Researcher: The target is holo-[acyl-carrier-protein] synthase from Carboxydothermus: MYSSGIDIVDVLRIKKLHERFGERFLHKIYTKGELEYAFSTKEPYLRLAARFAAKEAAAKALGTGIGKVNFKDIEVVLGTDGPELIFHGYAAKIFQEKGFTGKSLSLSHEKKVAVAICVMWRD

The starting binder is a nanobody, numbered sequentially along its chain: QVQLVESGGGLVQAGDSLRLSCAASGRTFSTGDLGWFRQAPGKERERVASIMVTFDLTDYADSVKGRFTISRDNAKRTLYLQMNTLKPEDTAVYYCAAKEYGGPPYWGQGTQVTVSS

Where do they meet?

Modeller: On a helical patch of the target that mixes hydrophobic and positively charged side chains. In the binder's CDR2 loop, F55 rests against target K28, I29, F52 and F71, L57 against target F21, R24 and F25, and M52 against target L17 and F21. Target R20 forms salt bridges with binder D33 in CDR1 and D59 in CDR2, plus a hydrogen bond with binder S50. Binder D59 also touches target F21, and the backbone of binder T58 hydrogen-bonds to target R24. All structures and binding effects here come from computation, not measurement.

Researcher: What do the binder edits F55→W and L57→I do to the strength of the complex?

Modeller: They are predicted to weaken it greatly. The mutant has no reliable pose, so its contacts are unknown. A bigger ring and an earlier-branching side chain may fit the hydrophobic patch poorly, but their effects can't be separated.

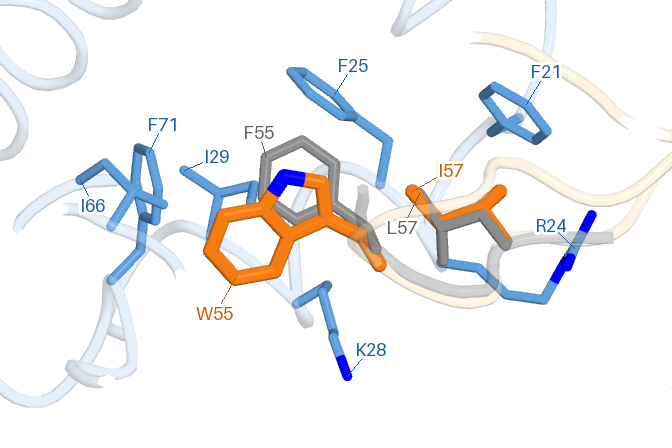
F55→W and L57→I laid onto the earlier pose near target F21, F25, I29 and F71, with old side chains gray, new ones orange and target residues blue. Throughout, dashed lines are the polar contacts of just the one model drawn; the description keeps to bonds found in a majority of the models.

Researcher: What happens to binding if we go with F55→T and D59→I?

Modeller: Predicted binding gets much weaker, and no clear pose emerges. One edit puts a small polar residue against hydrophobic target I29 and F52, while the other removes a charge paired with target R20. Either could be costly.

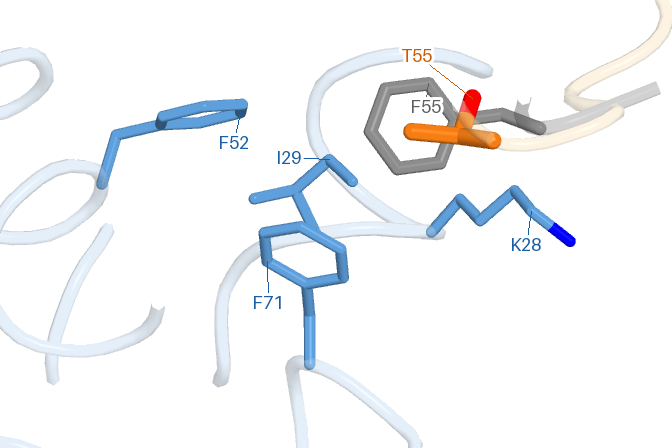
F55→T beside target K28, I29, F52 and F71.

Researcher: Is complex formation favoured or disfavoured by F55→V and T58→S?

Modeller: Strongly favoured in the prediction, so this mutant becomes the running best. Binder V55 keeps target I29 and F52, gives up F71, reaches L17 and F25, and makes a backbone hydrogen bond to K28. Binder S58 retains the backbone bond to target R24. Nearby, binder T54 gains a hydrogen bond to target R13 and contact with target F52, while binder D56 gains a backbone bond to target K28. The compact valine may let the loop settle closer, though serine could share the credit.

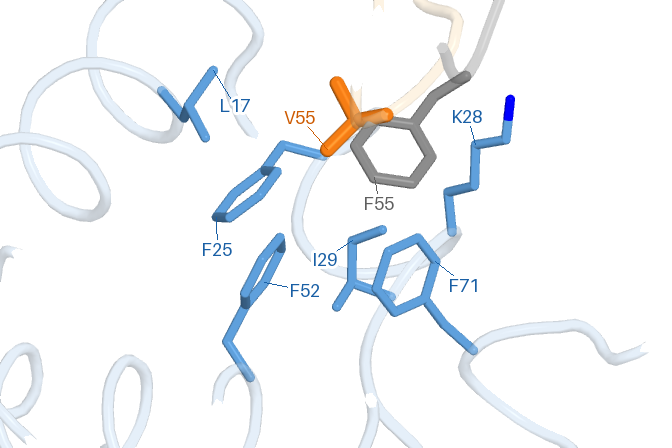
F55→V among target L17, F25, K28, I29 and F52.

Researcher: If we add T54→I and Y101→F, do we lose affinity?

Modeller: Yes, predicted affinity falls sharply. Binder I54 still touches target F52 but cannot hydrogen-bond to R13 as threonine does. In CDR3, binder Y101 lies against target D10 and R13 and hydrogen-bonds to D10, whereas phenylalanine keeps only the R13 contact. Both hydroxyls go together, so this doesn't show that either is essential.

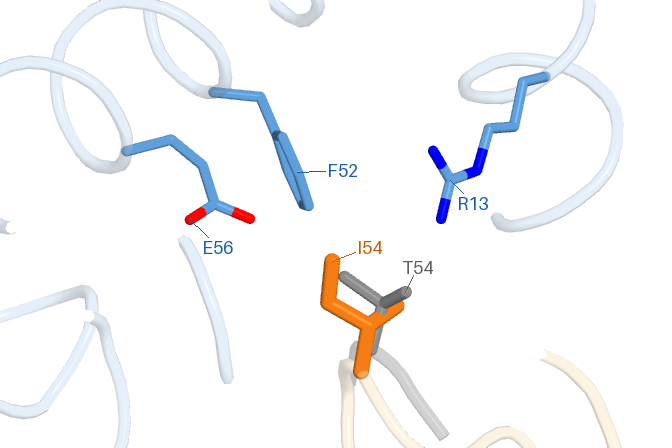
T54→I near target R13, F52 and E56.

Researcher: Do S50→A and L57→W make this a better binder?

Modeller: No, a far worse one by prediction, with no dependable pose. Alanine lacks the hydroxyl that bonds to target R20, and tryptophan may be too large for leucine's place among target F21, R24, F25 and K28.

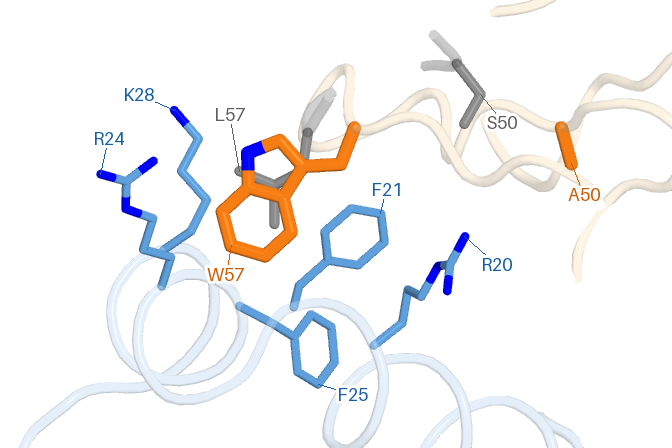
L57→W and S50→A with target R20, F21, R24 and F25.

Researcher: Can you tell me whether S50→I with L57→W improves or worsens binding?

Modeller: It greatly worsens computed binding, again leaving the pose unresolved. The shared tryptophan is a suspect, but both mutants also give up serine's bond to target R20.

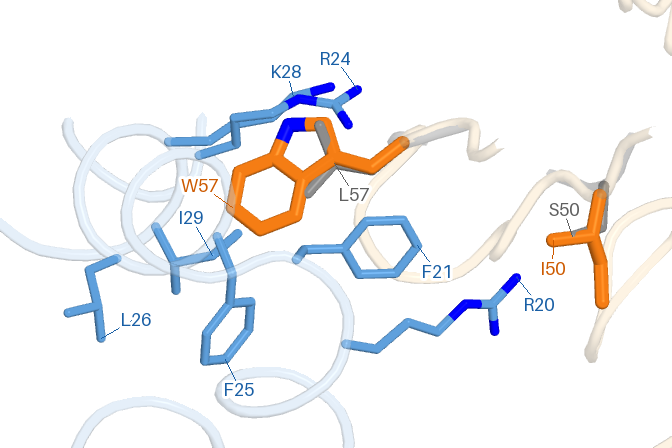
L57→W and S50→I laid onto the earlier pose near target R20, F21, F25 and K28.

Researcher: What do T54→G and L57→A do to the strength of the complex?

Modeller: They weaken the modelled complex severely, and the binder can't be placed with confidence. Trimming these side chains probably sacrifices packing against target F52 and around target F21 and F25, and glycine may also loosen the loop.

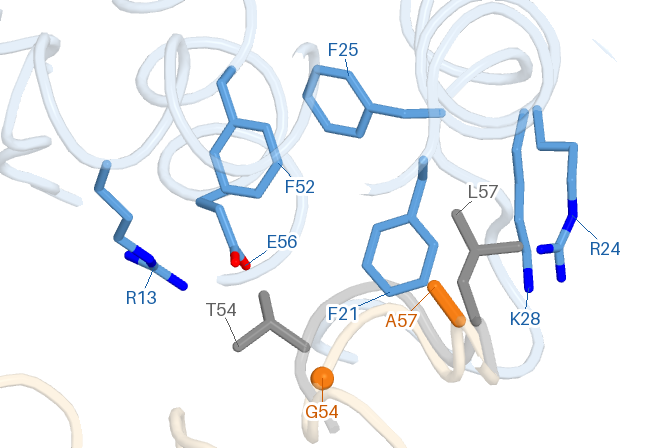
L57→A and T54→G laid onto the earlier pose near target R13, F21, F25 and F52.

Researcher: What happens to binding with D59→Y and Y101→P?

Modeller: It is predicted to get much weaker. Binder Y59 lies against target R20 and F21 without aspartate's salt bridge, and binder P101 keeps target R13 but loses D10. Binder S50 loses its bond to target R20, and binder T54 its hold on target R13 and F52. Extra packing by binder M52 and V55 apparently doesn't compensate.

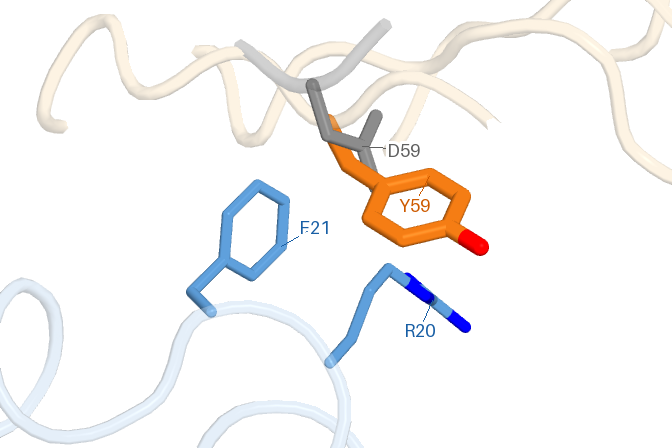
D59→Y beside target R20 and F21.

Researcher: Is complex formation favoured or disfavoured by D56→S and S58→K?

Modeller: Heavily disfavoured in the prediction, with no trustworthy pose. Both original residues make backbone bonds, and binder D56 also forms a salt bridge with target K28. Removing that acid while adding a lysine near target R24 plausibly spoils the charge match.

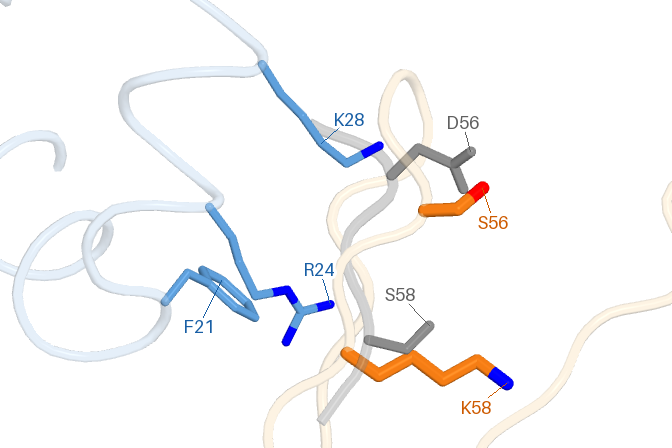
S58→K and D56→S with target F21, R24 and K28.

Researcher: If we make V55→I and Y101→F, do we lose affinity?

Modeller: Yes, expected affinity drops steeply. Binder I55 keeps target F25 and I29 and adds F21, but loses L17, F52 and the backbone bond to K28. Binder T54 leaves target F52, binder D56 loses its backbone bond, and binder F101 loses target D10. An extra methyl group may be enough to unseat CDR2, though that edit isn't isolated.

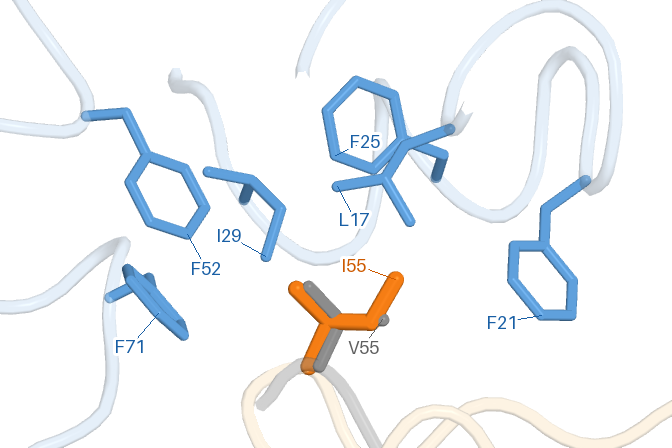
V55→I among target L17, F21, F25, I29 and F52.

Researcher: Do T54→W and D59→L make a better binder?

Modeller: No, the prediction is a much worse one, without a settled pose. Tryptophan may crowd the space by target R13 and F52, and leucine cannot replace the salt bridge to target R20.

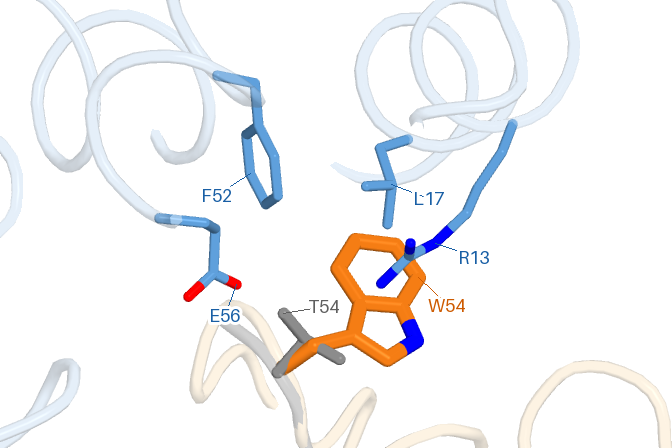
T54→W laid onto the earlier pose near target R13, L17 and F52.

Researcher: Do M52→Y and S58→T improve or worsen binding?

Modeller: They worsen predicted binding by a wide margin. Binder Y52 keeps target L17 and F21 and adds packing and a hydrogen bond with R20, but that arginine loses binder D33 and S50. Binder T58 only grazes target F21 and R24, without the backbone bond, and binder L57 slips off R24. Since threonine makes that bond in the starting design, tyrosine's bulk seems the likelier disturbance.

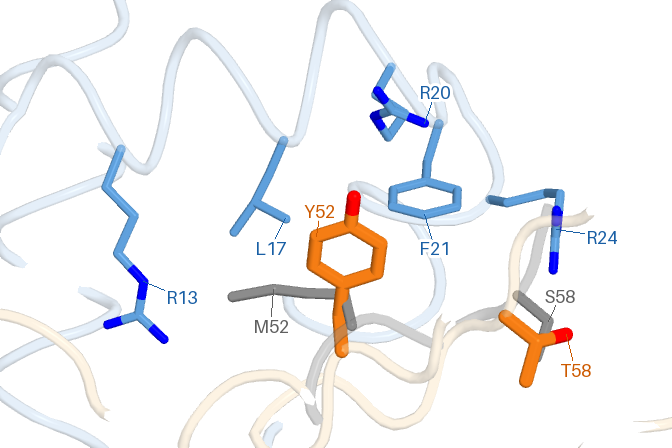
M52→Y and S58→T with target L17, R20, F21 and R24.

Researcher: What do M52→E and T54→I do to the strength of the complex?

Modeller: They are predicted to strengthen it, and both carry forward into the new running best. Binder E52 touches target L17 and F21 as methionine does, and its charge may suit nearby target R20. Binder I54 trades the hydrogen bond to target R13 for hydrophobic contact with F71, keeping F52. The same isoleucine fares badly alongside Y101→F, so its value may depend on its company, and neither edit earns sole credit.

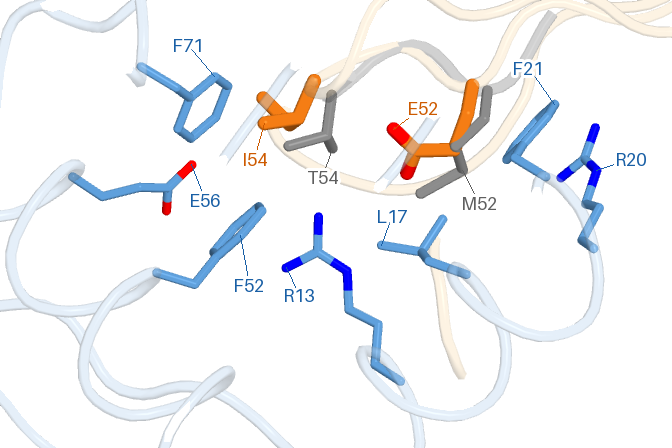
T54→I and M52→E with target R13, L17, F21, F52 and F71.

Researcher: What happens to binding if we go with Y101→F and G103→E?

Modeller: Modelled binding gets weaker. Binder F101 stays against target D10 and R13 but loses the hydrogen bond to D10. Binder position 103 has no lasting target contact either way, so any harm there would be indirect, perhaps through the shape of CDR3.

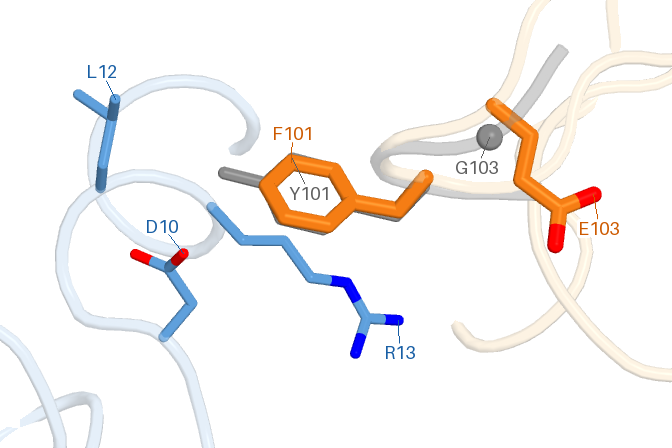
Y101→F and G103→E with target D10, L12 and R13.

Researcher: Is complex formation favoured or disfavoured by V53→A and Y101→F?

Modeller: Neither; predicted formation is about the same, and the running best stays. Binder position 53 makes no stable contact before or after. Binder F101 loses the bond to target D10 but adds contact with L12. Elsewhere, binder E52 gains a salt bridge to target R20, binder I54 swaps target F71 for R13, and binder T31 exchanges packing on target R13 for a backbone bond. These shifts may cancel out.

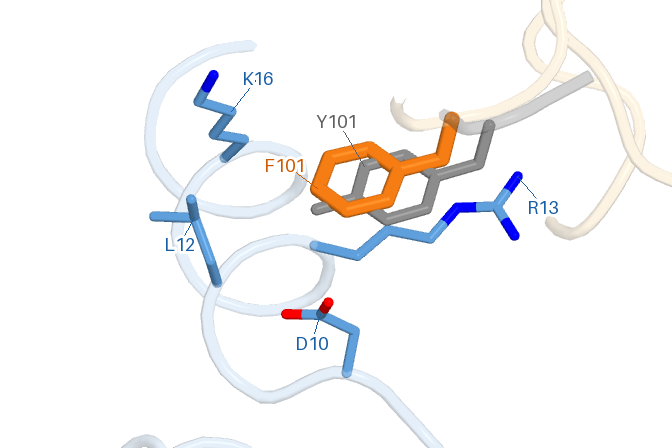
Y101→F beside target D10, L12, R13 and K16.

Researcher: If we make T28→I and Y101→F, do we lose affinity?

Modeller: No, computed affinity is roughly kept, though the edits aren't carried forward. Neither residue at binder position 28, in CDR1, engages the target steadily. Binder F101 spreads across target D10, L12, R13 and K16, while binder T31 and I54 lose target R13 and F71 respectively. Broader ring packing may offset the missing hydroxyl.

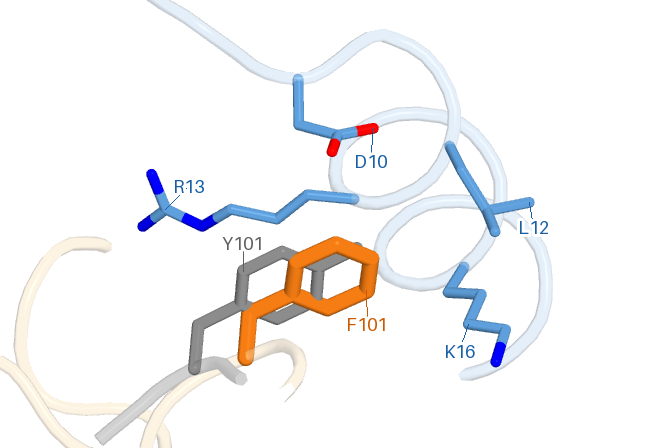
Y101→F with target D10, L12, R13 and K16.

Researcher: Do T31→S and S50→D make this a better binder?

Modeller: No, a worse one by prediction. Binder S31 only brushes target R13, where threonine packs. Binder D50 turns a hydrogen bond with target R20 into a salt bridge, but binder D59 loses its own bridge and its contact with target F21. The acids may compete for one arginine.

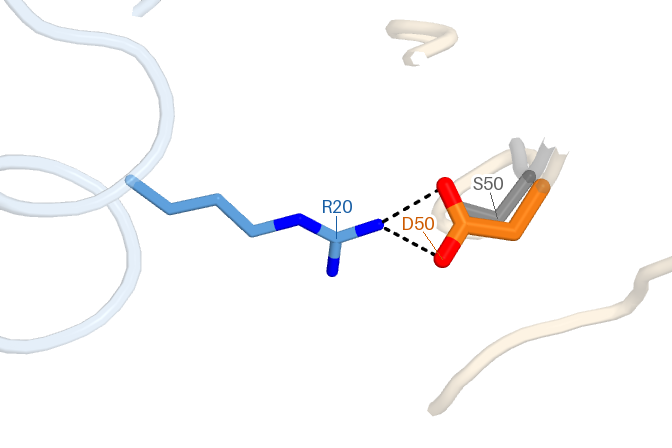
S50→D beside target R20.

Researcher: Can you tell me whether L57→R and S58→A improve or worsen binding?

Modeller: They worsen expected binding drastically, leaving no credible pose. Binder S58 bonds through its backbone, which alanine also has, so suspicion falls more on arginine, which replaces leucine's hydrophobic packing with a positive charge beside target R24 and K28.

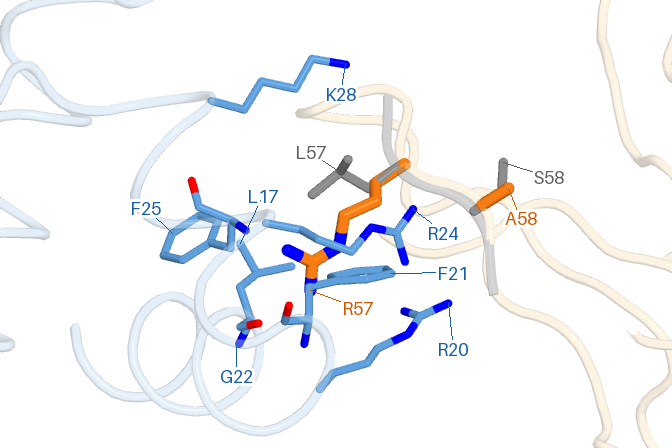
L57→R and S58→A laid onto the earlier pose near target F21, R24, F25 and K28.

Researcher: What do D56→L and L57→E do to the strength of the complex?

Modeller: They are predicted to weaken it greatly, and the pose is uncertain. The acidic and hydrophobic positions effectively swap, probably costing both the salt bridge to target K28 and the packing on target F21 and F25. Net charge is unchanged, which suggests that placement matters.

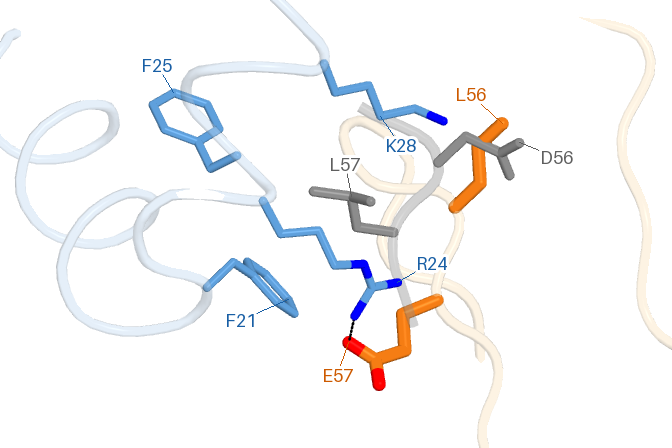
L57→E and D56→L with target F21, R24, F25 and K28.

Researcher: Which design comes out best overall?

Modeller: The one carrying M52→E, T54→I, F55→V and T58→S. It has a confidently modelled interface and is predicted to bind far better than the start: QVQLVESGGGLVQAGDSLRLSCAASGRTFSTGDLGWFRQAPGKERERVASIEVIVDLSDYADSVKGRFTISRDNAKRTLYLQMNTLKPEDTAVYYCAAKEYGGPPYWGQGTQVTVSS

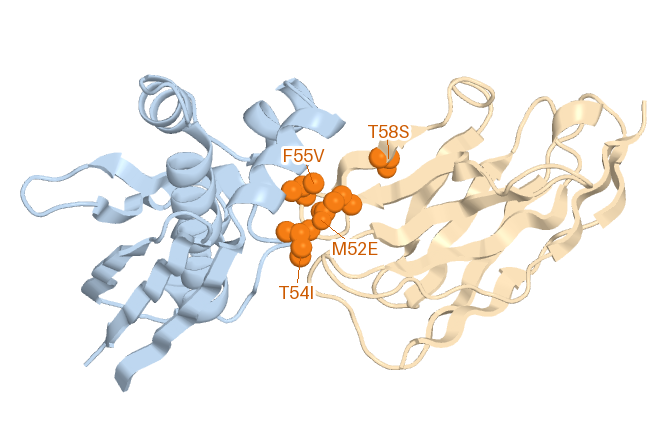
The whole final complex, with the target pale blue, the binder pale orange and side chains that differ from the start as orange spheres.

Researcher: What does this target want from a binder?

Modeller: The predictions favour a closely fitted hydrophobic CDR2 with acids alongside. Binder I54, V55 and L57 together cover target L17, F21, F25, I29, F52 and F71, while backbone bonds from binder 55, 56 and 58 fasten the loop to target K28 and R24. Valine at 55, leucine at 57 and a small serine at 58 appear to suit that fit.

For charge, they favour binder D33 and D59 with a neutral S50 around target R20, binder D56 facing target K28, and a flexible side chain such as glutamate at binder 52. Binder T31 and an aromatic ring at 101 flank target R13, with tyrosine's hydroxyl sometimes dispensable.

They disfavour bulky aromatics at binder 52, 54, 55 and 57, a tiny or charged residue at 57, another acid at 50, and losing the aspartates at 56 or 59. Because every mutant pairs two edits, these preferences for single positions remain inferences.